# A nanobody against a Sulfuracidifex DNA-binding protein

The starting design is a 125-residue nanobody (VHH) that sets all three CDR loops against a DNA-binding protein from Sulfuracidifex, or possibly one domain of it. Every structure and binding effect described here is computed, and none has been measured.

Target sequence: MDKIILDTAGFLAGIENAFPRVYTTAEVISEVKDSSSLMNLNMAISSGKVIVFKPKESSVKEALSYASKVKDYSLSKTDISILALALELKPCVVFTDDFSLQNVLKIAEIDYRSVKVNRKINEIREFYYKCESCGKTYSKYIEKCNICGSRVIKTRRNNH

Starting nanobody: QVQLVESGGGSVQAGGSLRLSCAASGSTISDYSTGWFRQAPGKEREGVAALGILGIGTYYANSVKGRFTVSLDNAKNTVYLQMNSLKPEDTALYYCAAVGVLGANMLSVSLYDYWGQGTQVTVSA

Predicted starting complex, target first:
Amino acid sequence: MDKIILDTAGFLAGIENAFPRVYTTAEVISEVKDSSSLMNLNMAISSGKVIVFKPKESSVKEALSYASKVKDYSLSKTDISILALALELKPCVVFTDDFSLQNVLKIAEIDYRSVKVNRKINEIREFYYKCESCGKTYSKYIEKCNICGSRVIKTRRNNH
Amino acid sequence: QVQLVESGGGSVQAGGSLRLSCAASGSTISDYSTGWFRQAPGKEREGVAALGILGIGTYYANSVKGRFTVSLDNAKNTVYLQMNSLKPEDTALYYCAAVGVLGANMLSVSLYDYWGQGTQVTVSA
Repeated sequence: MDKIILDTAGFLAGIENAFPRVYTTAEVISEVKDSSSLMNLNMAISSGKVIVFKPKESSVKEALSYASKVKDYSLSKTDISILALALELKPCVVFTDDFSLQNVLKIAEIDYRSVKVNRKINEIREFYYKCESCGKTYSKYIEKCNICGSRVIKTRRNNH
Repeated sequence: QVQLVESGGGSVQAGGSLRLSCAASGSTISDYSTGWFRQAPGKEREGVAALGILGIGTYYANSVKGRFTVSLDNAKNTVYLQMNSLKPEDTALYYCAAVGVLGANMLSVSLYDYWGQGTQVTVSA
């Protein structure tokens, strides 16, 4: 499983709750000012769910090299630290909504995901529910078929 | 590269107190987790206490819990180990160590990358 790296927005959105372990930088931790978010973050660090890194200076230099390629001077020190950590922890996925960071991650061939999209659980329907006896289909799970009372099972769509 | 220099060791009678200092140079020490380790003659080095990155979290071996306290002085770029109610069993060479990670197992010797030279603590009965 790829390592999950969160920026500040990811922690404010609670993305760490979807994973058994996430990684971040000391710079991200320094940005969390809200008392309840900081309390939750400290608890997650104590339990080992959140691992905090200080990126190596060599990784920071490599990250700055990628940033110069995009000619985007809006990348913050925190963004650079996230990119540096991602370079150290490959294979990984970075959660961020910062377009400048996403662009540099793409150039560095590092996977990323949007925080906004992943906060909203959006089910893509690749399956349906089917009564195992009479074949009646349903878009949502039900315990018993409305026709015959038999078990309804999850079935994968065949057109893929 | 962070460099670490311990000081404050010495001899004390049982029940006394000492404060060890770990002065850092070459980097800001609060960017690292800092651990205190000790090694008595003929024994393996063992974790005593640790302080996480930015001072987040404190960790103590059961044998020192309630007696030892770690702290950070950012202005002096220095981490301290306050040792109270000292026992002869606390006699050892004490090391400061640092690593750029905060997570589980903060008292593990193998986690740490940077080490000081050590300072001797001797507790007489």

Numbering is sequential along each chain and follows no antibody scheme. CDR3 lies along a target strand, with backbone-to-backbone hydrogen bonds from binder Leu102 to target Val52 and from binder Gly100 to target Lys54, just past the strand's end. Binder Val101 rests on target Phe53, and the Leu102 side chain meets target Ile45 and Val52. From CDR2, Ile53 touches target Val52 and Leu54 touches target Ile29. CDR1 contributes Asp31, which lies against target Lys54 and forms a salt bridge with it.

Each mutant is made from, and compared with, the best design so far, called the incumbent. Substituted positions are always the binder's.

## CDR3 and CDR1 along the strand

When you put phenylalanine in place of Gly100, predicted affinity for the target falls sharply. The glycine hydrogen-bonds to the backbone of target Lys54, whereas the mutant has no reliable binding pose. Backbone pairing brings two chains close together, so there may be no room for a ring here, or the loop may need a conformation that only glycine adopts easily.

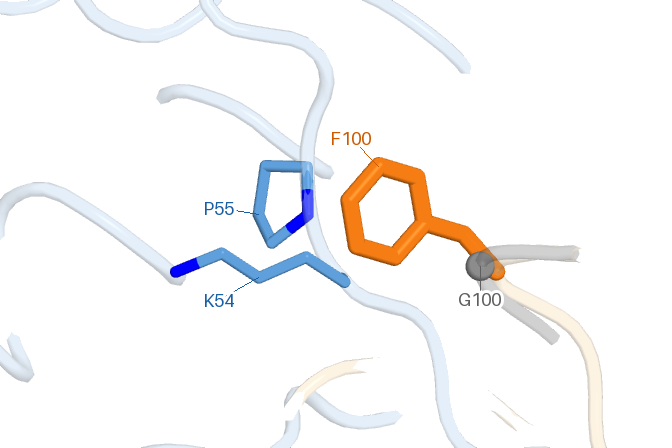
Phenylalanine in place of Gly100, overlaid on the incumbent's pose near target Lys54 and Pro55, with the old residue gray, the new one orange and the target's residues blue. Dashes in these pictures mark polar contacts in a single prediction; only those that persist from model to model count as bonds in the text.

As for tryptophan in place of Asp31 together with isoleucine in place of Leu102, the binder ends up binding far worse in the model. No convincing complex emerges. Tryptophan cannot reproduce the salt bridge to target Lys54, and isoleucine reshapes the side chain that meets target Ile45 and Val52. Either substitution, or both, could be responsible.

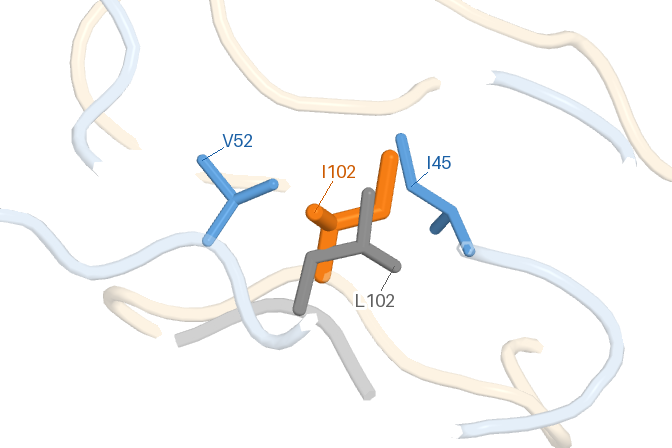
Isoleucine in place of Leu102, with target Ile45 and Val52.

## CDR2 beside Val52

The model suggests that serine in place of Ile53 leaves affinity much lower than before. Isoleucine covers target Val52 with a nonpolar side chain, and with serine the nanobody finds no settled position. A small polar residue is probably a poor partner for this hydrophobic surface.

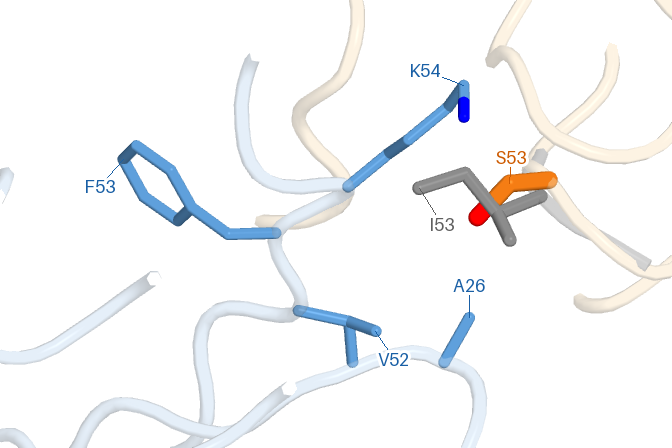
Serine in place of Ile53, among target Ala26, Val52, Phe53 and Lys54.

The next mutant has threonine in place of Ile53, and predicted target binding is greatly diminished. Again the pose is uncertain. Threonine keeps isoleucine's branch at the beta carbon but is shorter and carries a hydroxyl, which suggests that nonpolar bulk matters more than branching beside target Val52.

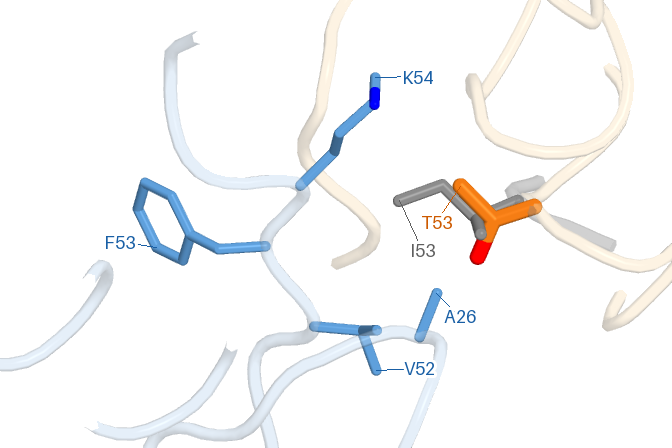
Threonine in place of Ile53, among target Ala26, Val52, Phe53 and Lys54.

## The CDR3 backbone and its side chains

Alanine in place of Gly103 seems not to matter for predicted binding. The glycine only grazes target Ile51, and the alanine only grazes target Ile45. Elsewhere, binder Leu54 gains a contact with target Ala26 while binder Ile53 loses its contact with target Val52, changes that may offset each other. Gly103 stays.

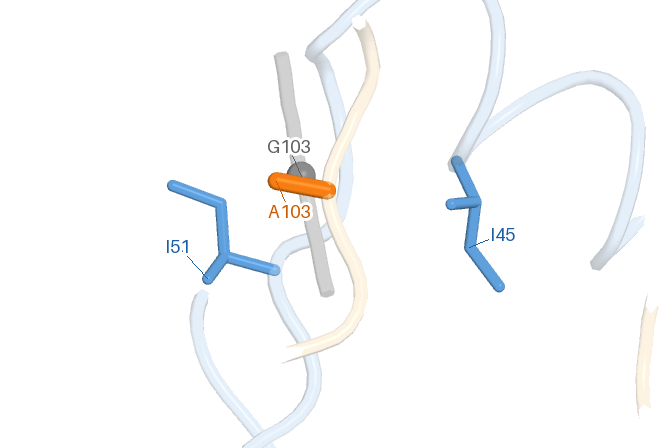
Alanine in place of Gly103, with target Ile45 and Ile51.

When you put valine in place of Leu102, computed affinity holds. Valine keeps the contacts with target Ile45 and Val52 and the backbone hydrogen bond to Val52, so a shorter aliphatic side chain appears able to do the same job. Binder Ile56 also comes to rest on target Asn42, with no evident benefit. The starting design remains the incumbent.

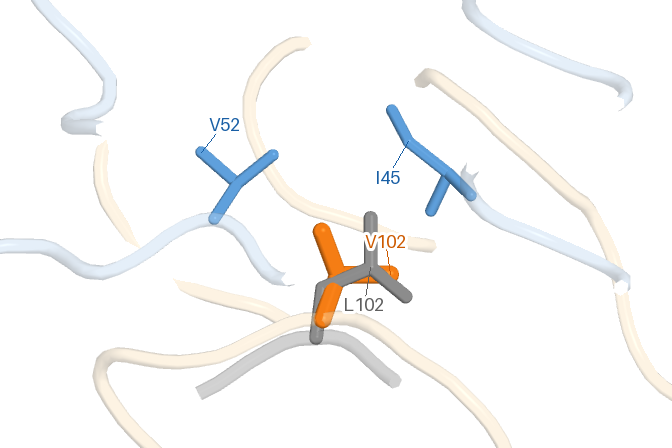
Valine in place of Leu102, with target Ile45 and Val52.

With aspartate in place of Gly100, the binder is predicted to end up binding far worse. An acidic group might seem suited to target Lys54, but the backbone pairing with that residue gives way to a complex the model cannot place with confidence. Since phenylalanine and aspartate fare alike, the likely problem is having a sizeable side chain here, whatever its chemistry.

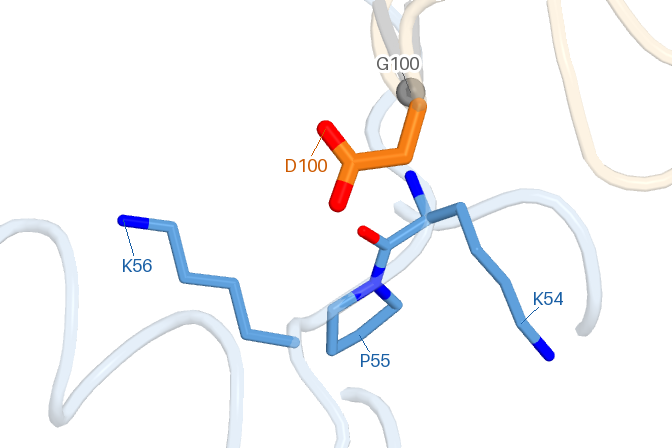
Aspartate in place of Gly100, overlaid on the incumbent's pose near target Lys54, Pro55 and Lys56.

## The hydrophobic patch between helices and strand

The model suggests that leucine in place of Ile53 leaves affinity higher than before. The side chain shifts from target Val52 to Ala26, in a helix, and binder Leu54 now reaches Ala26 as well as target Ile29. Leucine keeps the nonpolar bulk that serine and threonine lack, and its more distant branch may seat CDR2 better against the helix. This mutant becomes the incumbent.

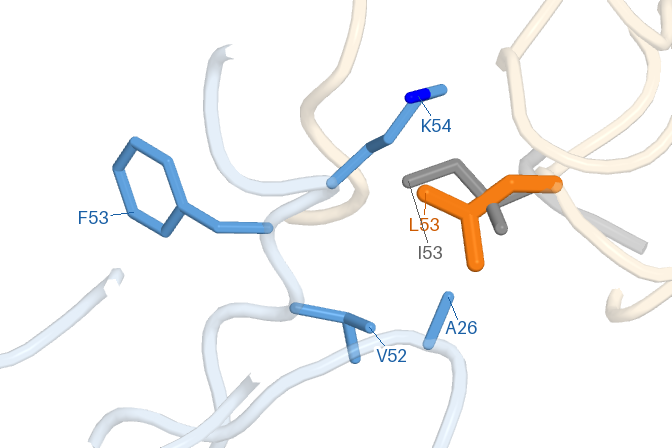
Leucine in place of Ile53, among target Ala26, Val52, Phe53 and Lys54.

With phenylalanine in place of Gly103, modelled target binding is diminished. In the incumbent the glycine brushes target Ile45 and Ile51, while the ring makes real contact with Ile51. That added contact does not explain the decline. Given that alanine is tolerated, the ring may simply be too large for the loop to hold comfortably.

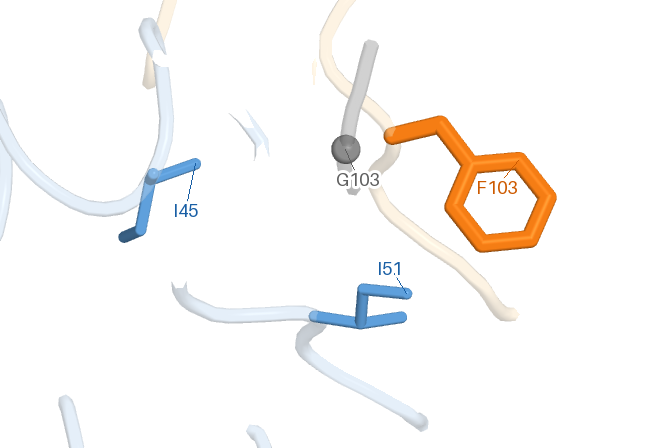
Phenylalanine in place of Gly103, with target Ile45 and Ile51.

Serine in place of Ile56, combined with methionine in place of Gly103, seems to hurt predicted binding badly. No dependable pose results. Serine removes a nonpolar side chain that lies on target Ile29 in the incumbent, and methionine adds bulk beside target Ile45 and Ile51. The two effects cannot be separated.

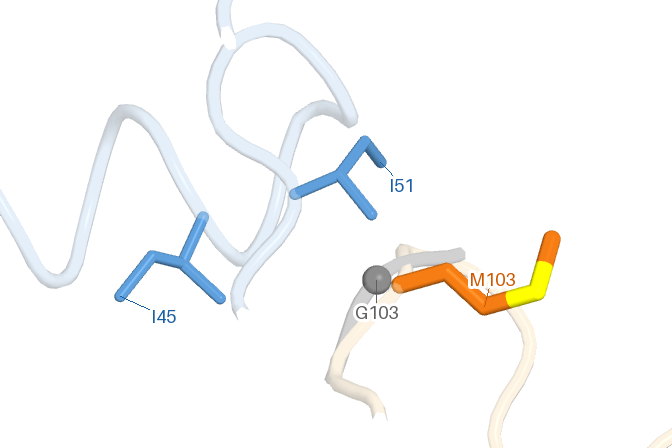
Methionine in place of Gly103, overlaid on the incumbent's pose near target Ile45 and Ile51.

When you put proline in place of Leu53 and methionine in place of Leu54, expected affinity falls steeply. Both leucines touch target Ala26, and Leu54 also touches target Ile29, but the mutant has no well-defined binding mode. Proline restricts the backbone and methionine trades a branched side chain for a flexible one, so either could unsettle CDR2.

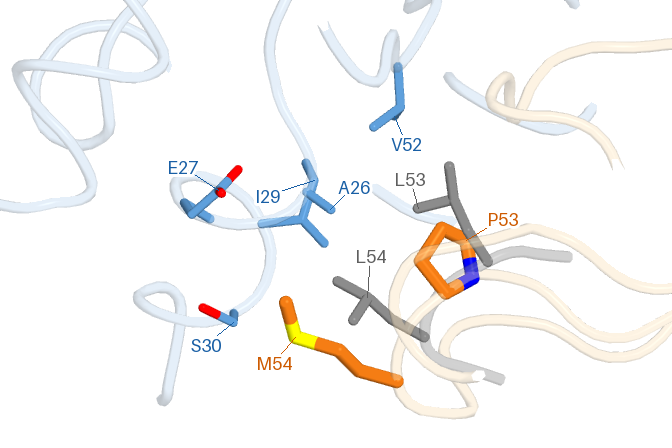
Proline in place of Leu53 and methionine in place of Leu54, near target Ala26, Ile29, Ser30 and Val52.

## Packing around Ile45 and Phe53

As for tyrosine in place of Leu102, the modelled binder ends up binding far worse. The incumbent's leucine touches target Ile45 and hydrogen-bonds to the backbone of target Val52, whereas the tyrosine mutant cannot be placed reliably. A rigid ring with a polar tip probably does not fit the space between helix and strand.

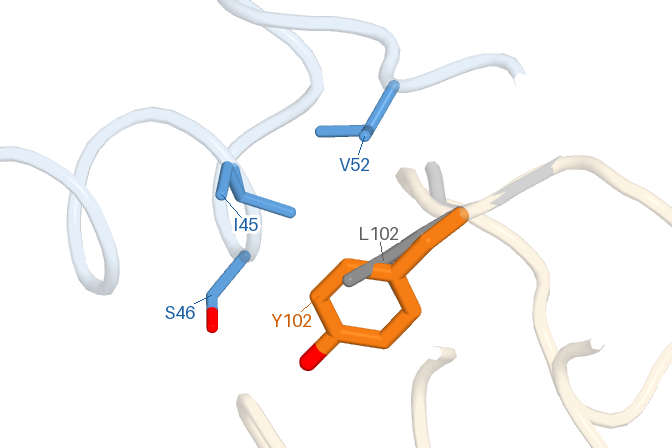
Tyrosine in place of Leu102, with target Ile45, Ser46 and Val52.

The model suggests that valine in place of Leu102, now alongside Leu53, leaves affinity higher than before. In this background the leucine at 102 packs only against target Ile45. Valine reaches both Ile45 and target Val52 while keeping the backbone bond, and binder Ile56 gains a contact with Ile45. The same substitution is neutral in the starting design, so its value may lie in restoring Val52 packing that the Leu53 background lacks. This mutant takes over as the incumbent.

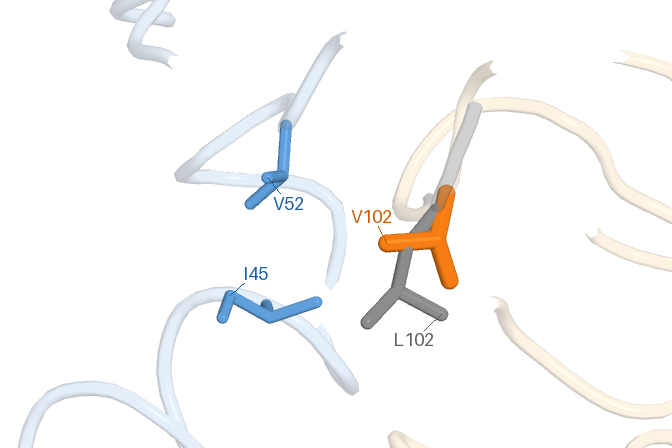
Valine in place of Leu102 in the Leu53 background, with target Ile45 and Val52.

The next mutant carries tyrosine in place of Val101, and computed target binding is severely diminished. Valine rests on target Phe53, and tyrosine keeps that contact while adding target Ile51, so the contacts do not account for the loss. One possibility is that the ring strains the backbone pairing on either side of it.

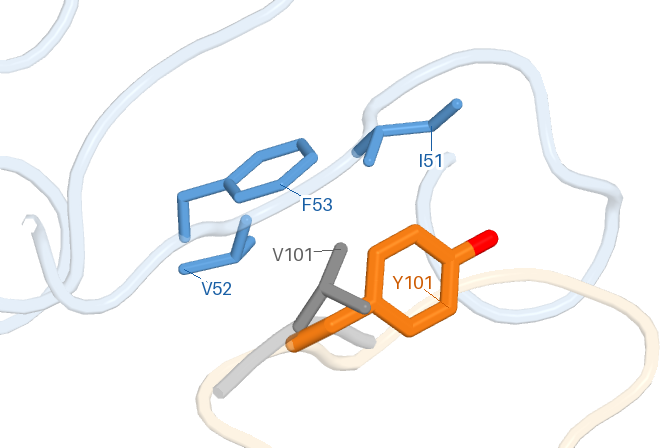
Tyrosine in place of Val101, with target Ile51, Val52 and Phe53.

Leucine in place of Ile56, combined with valine in place of Gly57, seems to help predicted binding. Position 56 moves from target Ile45 to Ile29, and its backbone forms a hydrogen bond to target Asn42. Gly57 has no consistent contact, but valine lies against target Asn42, Ile45 and Ser46. CDR2 thus covers more helical surface, which plausibly explains the gain, though neither substitution can be credited alone. Both are kept.

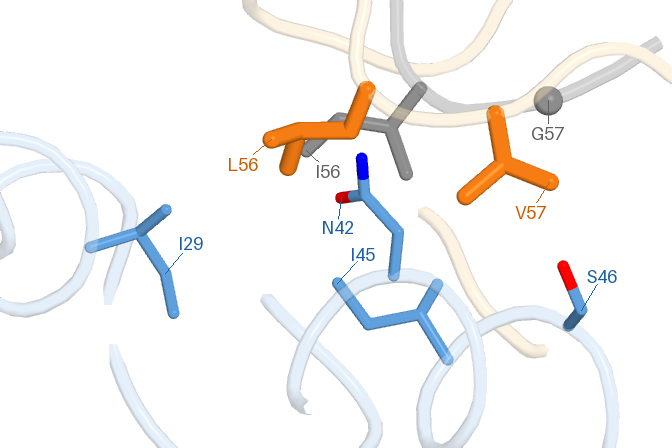
Leucine in place of Ile56 and valine in place of Gly57, with target Ile29, Asn42, Ile45 and Ser46.

## The whole interface

The best design overall carries Leu53, Leu56, Val57 and Val102. It is predicted to bind far better than the starting nanobody, with a confidently modelled interface.

Final nanobody: QVQLVESGGGSVQAGGSLRLSCAASGSTISDYSTGWFRQAPGKEREGVAALGLLGLVTYYANSVKGRFTVSLDNAKNTVYLQMNSLKPEDTALYYCAAVGVVGANMLSVSLYDYWGQGTQVTVSA

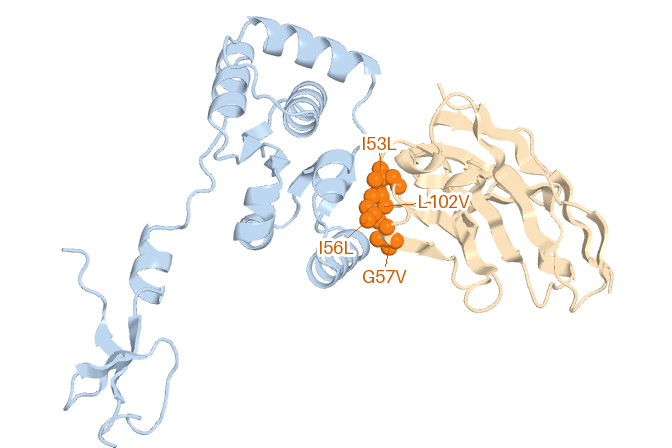
The whole final complex, with the target pale blue, the binder pale orange and the side chains that differ from the start as orange spheres.

Along the target's strand, the predictions favor a compact CDR3 that pairs backbone to backbone. Binder Gly100 bonds to target Lys54, Val101 rests on target Phe53, and Val102 bonds to target Val52 while packing against it and Ile45. Position 103 suits glycine and tolerates alanine. Binder Asp31 still lies against target Lys54, although the starting salt bridge is not seen in the final model.

On the helices, the predictions favor branched aliphatic side chains from CDR2: Leu54 on target Ala26 and Ile29, Leu56 on Ile29 with a backbone bond to target Asn42, and Val57 on target Asn42, Ile45 and Ser46. Leucine is also preferred at binder position 53, though it is not among the final contacts and may act by shaping the loop.

The substitutions to avoid are small polar residues at binder position 53, aspartate at 100, and aromatic rings anywhere from 100 to 103, which lower predicted affinity even where they add a contact.